User: The target is an anti-sigma factor antagonist from Chloroflexota: MEITITTTGVIDQIIITGSIDALTAPQLINTINAHIHDGHPNVIADFSKVEFMSSAGLRAILASVKEARANGGDFRLAAPQPNVEKVLKMSGFHNIVKVFTNVDDALASFESQNNG

The starting design is a 69-residue minibinder: SFSEEEIAVMAKVDRKHARLMALLSRYEALGPGNRRARRRIARTWRRLSRALRRMSRQLRDILRREAAQ

How does it sit?

Model: Its two helices lie across a largely nonpolar target patch that includes Leu58, Leu62, Val87, Met90 and Phe93. The binder's Asp14 forms a salt bridge with target Arg59, while its Glu6 and Glu66 pair with target Lys66. All structures and effects here are computed, and none has been confirmed by experiment. Each trial changes the reference, the best binder so far.

User: What comes of methionine in place of Phe2, alanine in place of Ser3 and phenylalanine in place of Arg53?

Model: They are predicted to diminish binding sharply. Phe53 reaches target Gly92, but the binder's opening loop lets go: Met2 loses the ring's contacts with target Arg59, Leu62 and Ala63, and Ala3 makes no lasting contact.

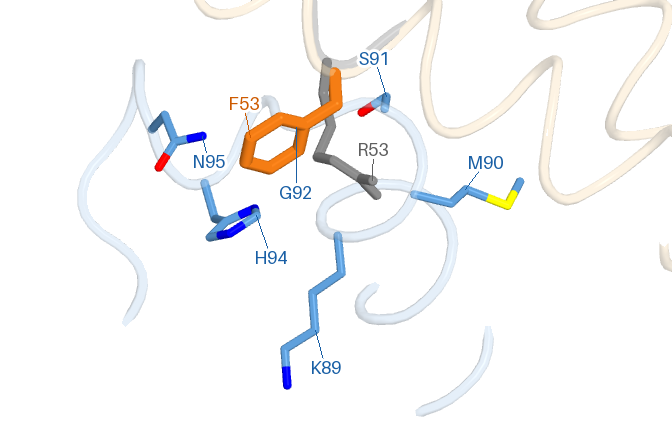
Phenylalanine (orange) in place of Arg53 (gray), with target residues Lys89 to Gly92 in blue. Here and below, any dashes link polar atoms that lie close in one sampled model; the text goes by what most predictions agree on, which may be fewer bonds.

User: Phenylalanine in place of Leu20, with histidine in place of Leu52?

Model: Predicted binding is greatly diminished. Phe20 adds target Ser91 to its Met90 contact, and His52 still meets that serine. Binder Ser56 loses its hydrogen bond to target Gly92, so the rings may crowd this area.

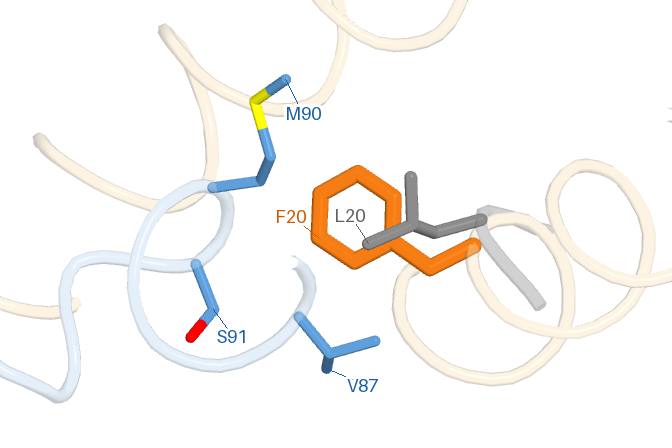
Phenylalanine in place of Leu20, near target Val87, Met90 and Ser91.

User: Methionine in place of Leu52 and phenylalanine in place of Glu66?

Model: This pair is predicted to diminish binding severely, and no reliable arrangement emerges. Phenylalanine cannot form the salt bridge with target Lys66, which may contribute.

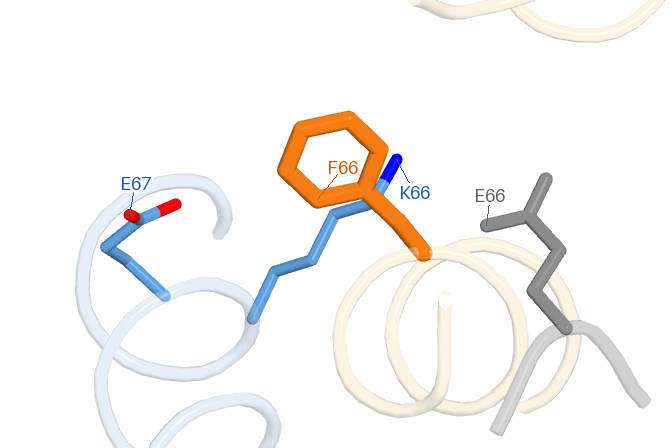
Phenylalanine in place of Glu66, overlaid on the earlier pose near target Lys66 and Glu67.

User: How about glutamate in place of Met21 and alanine in place of Arg53?

Model: Expect much diminished binding. Glu21 gives up methionine's contact with target Val87, a greasy neighbour likely unsuited to a charge. Ala53 falls short of the target surface that arginine brushed.

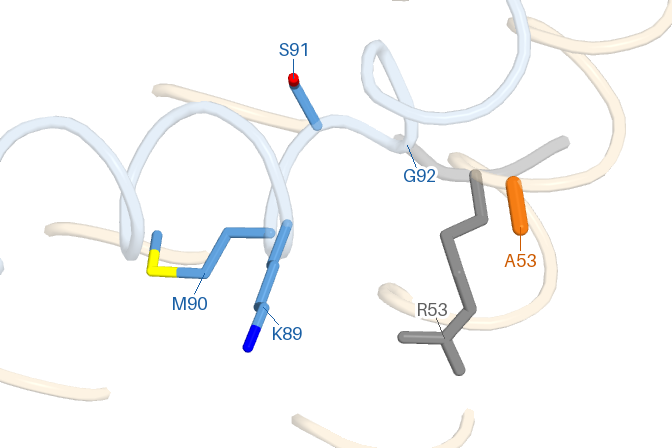
Alanine in place of Arg53, near target Lys89 to Gly92.

User: Arginine in place of Met10 and threonine in place of Asp14?

Model: The trial is predicted to diminish binding. Arg10 keeps target Leu62 but leaves Arg59. Thr14 touches that arginine without offsetting its charge, and the hydrogen bond to target Ser55 goes.

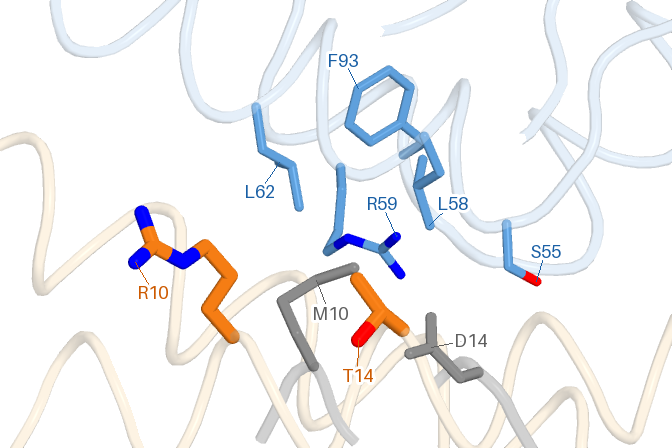
Arginine in place of Met10 and threonine in place of Asp14, near target Ser55, Arg59 and Leu62.

User: Phenylalanine in place of Leu52 and histidine in place of Glu66?

Model: Modelled binding diminishes steeply, and the binder sits differently. Its Phe52 moves from target Ser91 to Met90, while His66 has a backbone hydrogen bond with target Lys66 instead of a salt bridge.

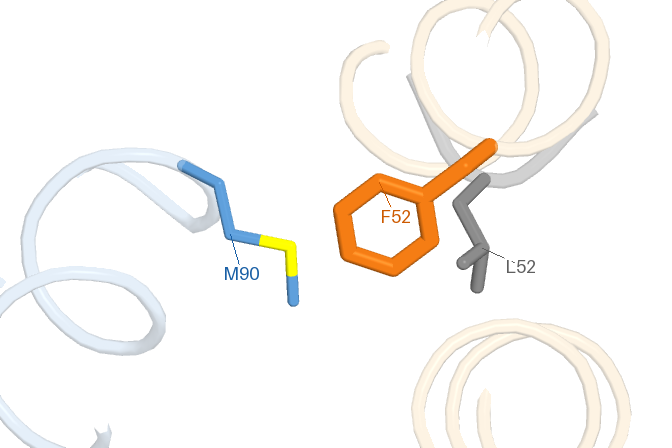
Phenylalanine in place of Leu52 near target Met90, with the old binder overlaid on the new pose.

User: Glycine in place of Ser1, aspartate in place of Glu6 and asparagine in place of Leu52?

Model: These are predicted to diminish binding greatly. The pose shifts, Gly1 and Asp6 both lose target Lys66, and polar Asn52 leaves target Ser91 and only grazes Met90.

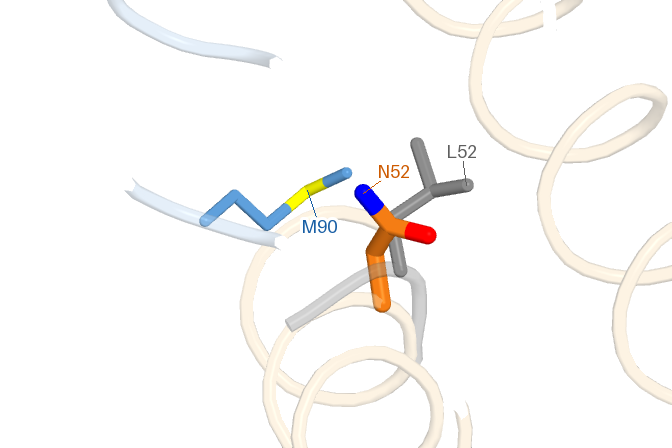
Asparagine in place of Leu52 near target Met90, with the old binder overlaid on the new pose.

User: Phenylalanine in place of His17 and lysine in place of Arg53?

Model: Together they are predicted to boost binding, and become the reference. Phe17 keeps target Ser54, Ser55 and Leu58 and adds Val87 and Ser91, so a larger, nonpolar ring seems to fill this spot better. Lys53 settles against target Met90, and either change could be responsible.

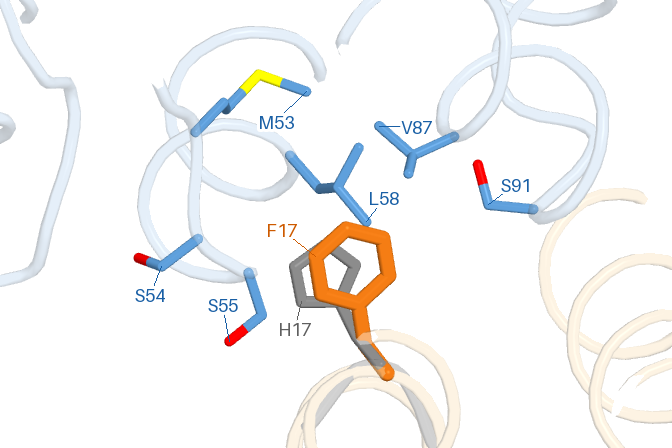
Phenylalanine in place of His17, among target Ser54, Ser55, Leu58, Val87 and Ser91.

User: Glutamine in place of Asp14, leucine in place of Lys53 and lysine in place of Leu63?

Model: Binding is expected to diminish heavily, with no dependable placement. Gln14 has no charge to offer target Arg59, and Lys63 would put a like charge beside target Lys66.

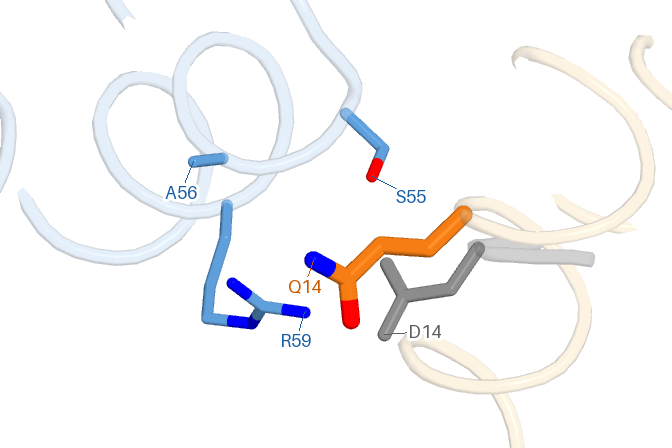
Glutamine in place of Asp14, overlaid on the earlier pose near target Ser55 and Arg59.

User: Isoleucine in place of Glu6, tyrosine in place of Leu24 and phenylalanine in place of Lys53?

Model: The prediction is diminished binding. Phe53 spreads over target Lys89, Met90, Gly92 and His94, but that apparently cannot offset Ile6 losing the salt bridge to target Lys66 and Tyr24 leaving target Met90.

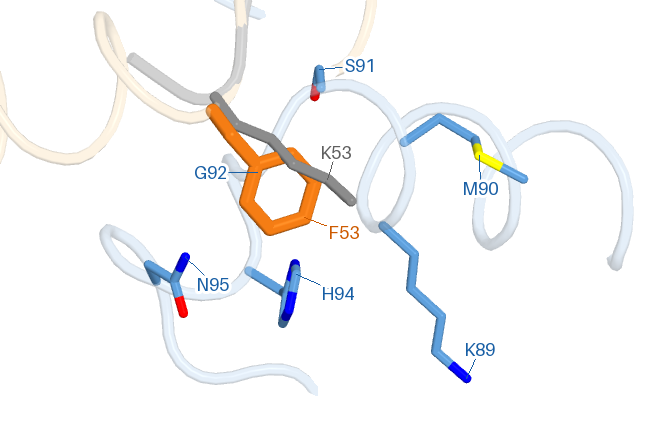
Phenylalanine in place of Lys53, near target Lys89, Met90, Gly92 and His94.

User: Arginine in place of Glu6 and isoleucine in place of Leu24?

Model: They are predicted to diminish binding sharply. Arg6 brings a positive charge to target Lys66, and repulsion may explain why the binder's opening loop loosens. Ile24 also loses target Met90.

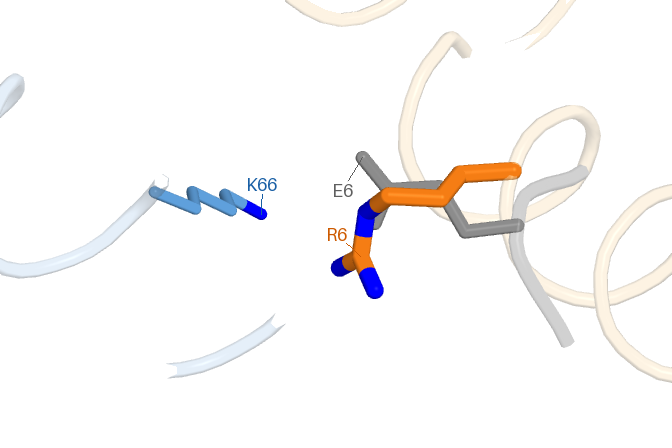
Arginine in place of Glu6, beside target Lys66.

User: Asparagine in place of Phe2, lysine in place of Leu24 and arginine in place of Glu66?

Model: Computed binding is far diminished. Asn2 trades nonpolar packing for a hydrogen bond to target Lys66. Lys24 comes away from target Met90, and Arg66 forfeits the salt bridge.

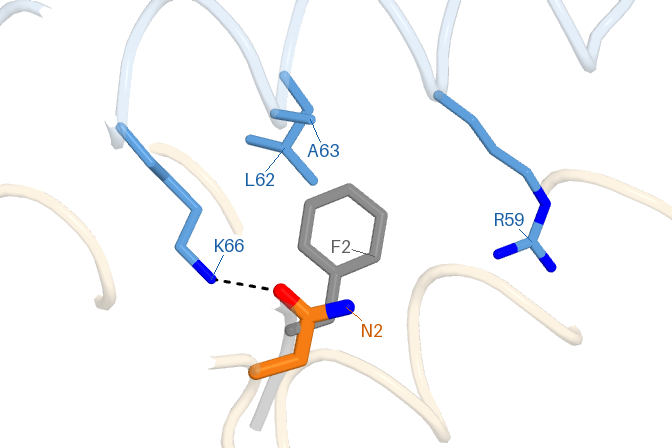
Asparagine in place of Phe2, near target Arg59, Leu62, Ala63 and Lys66.

User: Leucine in place of Asp14 and alanine in place of Leu63?

Model: These are predicted to diminish binding severely, leaving the pose uncertain. Leucine cannot pair with target Arg59, and alanine is probably too short to cover target Leu62.

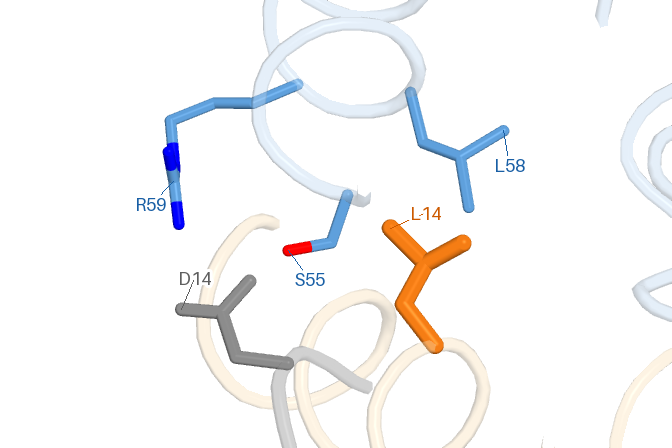
Leucine in place of Asp14, overlaid on the earlier pose near target Ser55, Leu58 and Arg59.

User: Phenylalanine in place of Asp14, threonine in place of Ser49 and tyrosine in place of Ser56?

Model: Predicted binding diminishes greatly, and the binder finds no trustworthy position. The acid facing target Arg59 is gone, and tyrosine may not fit where serine lay against the backbone of target Ser91 and Gly92.

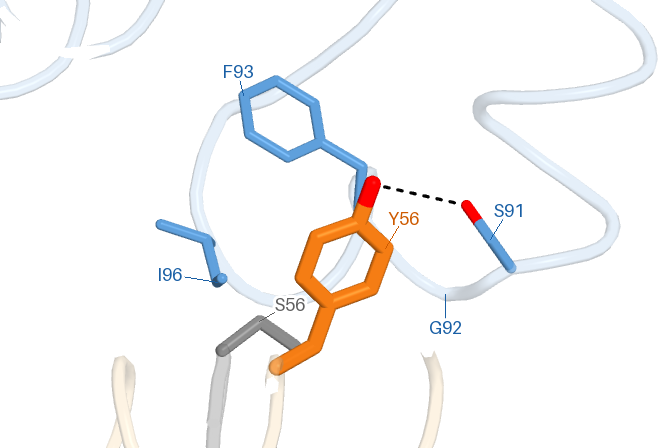
Tyrosine in place of Ser56, near target Ser91, Gly92, Phe93 and Ile96.

User: Aspartate in place of Glu6 and alanine in place of Ser49?

Model: The pair is predicted to diminish binding steeply, with no settled arrangement. Aspartate may be too short for target Lys66, and alanine lacks the hydroxyl that likely bonds to the backbone of target Met90.

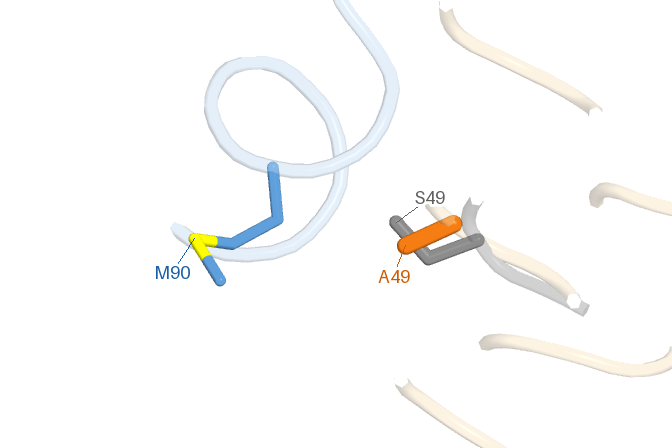
Alanine in place of Ser49, beside target Met90.

User: Aspartate in place of Met10, tyrosine in place of Asp14 and tryptophan in place of Glu66?

Model: Much diminished binding is predicted, without a credible pose. The changes remove acids paired with target Arg59 and Lys66, and would put a charge against nonpolar target Leu62.

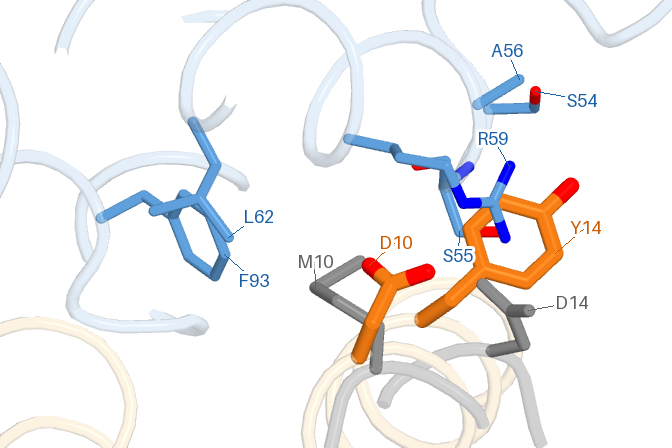
Aspartate in place of Met10 and tyrosine in place of Asp14, overlaid on the earlier pose near target Ser55, Arg59 and Leu62.

User: Leucine in place of Phe2 and alanine in place of Ser56?

Model: This trial is predicted to boost binding, and both changes join the reference. Leu2 still covers target Leu62 and Ala63, and binder Met10 gains target Leu58. Ala56 stays against target Gly92 and Phe93 without serine's hydrogen bonds, suggesting that small size matters more there.

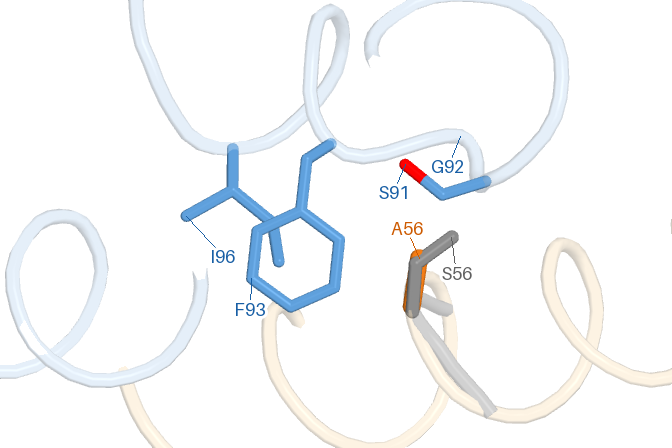
Alanine in place of Ser56, near target Ser91, Gly92 and Phe93.

User: Arginine in place of Ala11, leucine in place of Met21 and leucine in place of Trp45?

Model: A boost in binding is predicted, so all three carry forward. Arg11 skims target Arg59, Leu21 keeps target Phe52 but drops Val87, and Leu45 keeps target Met90. Binder Asp14 now also rests against target Ser55, but these contacts do not clearly explain the gain.

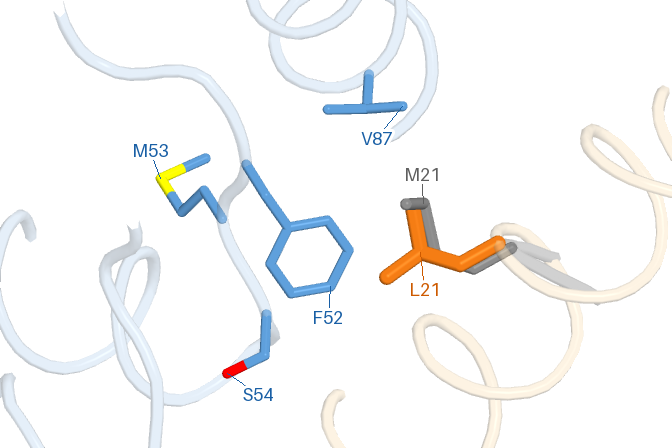
Leucine in place of Met21, near target Phe52 and Val87.

User: Glutamate in place of Asp14 and isoleucine in place of Arg60?

Model: Predicted binding is essentially unchanged, and the reference stays. Glu14 keeps the salt bridge to target Arg59 but loses the hydrogen bond to Ser55. Ile60 lies closer against target Asn95 and Ile96, so gains and losses may cancel.

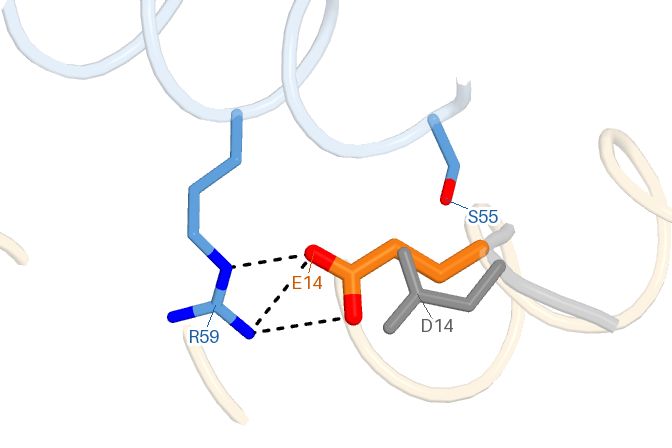
Glutamate in place of Asp14, beside target Ser55 and Arg59.

User: Which design comes out best, and what does this target want?

Model: The best carries Leu2, Arg11, Phe17, Leu21, Leu45, Lys53 and Ala56, and is predicted to bind far better than the start, with a confidently modelled interface: SLSEEEIAVMRKVDRKFARLLALLSRYEALGPGNRRARRRIARTLRRLSRALKRMARQLRDILRREAAQ

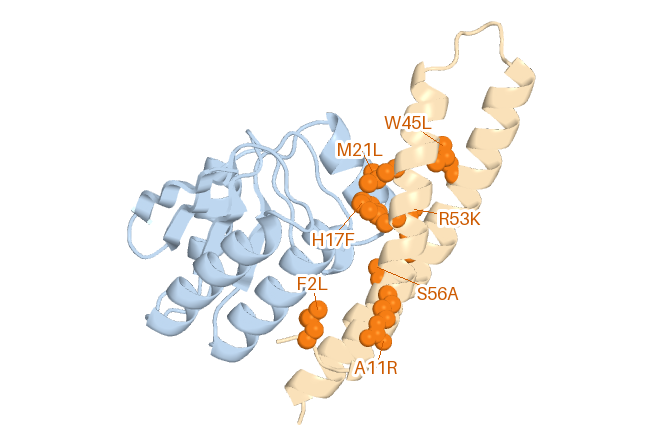
The final complex, with the target pale blue, the binder pale orange and changed side chains as orange spheres.

No trial isolates one change, so the lessons are inferences. The predictions favor acids facing the target's positive charges: aspartate or glutamate at binder position 14 for Arg59, and glutamate at 6 and 66 for Lys66.

Between them, they favor nonpolar cover. The binder's Leu2, Met10, Leu59 and Leu63 surround target Leu62, its Phe17 spans target Leu58 and Val87, and its leucines at 20, 24 and 45 join Ser49 and Lys53 around target Met90. Binder position 56 seems to need a small side chain against target Gly92.

They argue against removing those acids, shortening Glu6, putting positive charge beside target Lys66, or adding charges to the nonpolar patch. Binder Leu52 and Ser49 also look worth keeping, since every variant replacing either is predicted to bind far worse.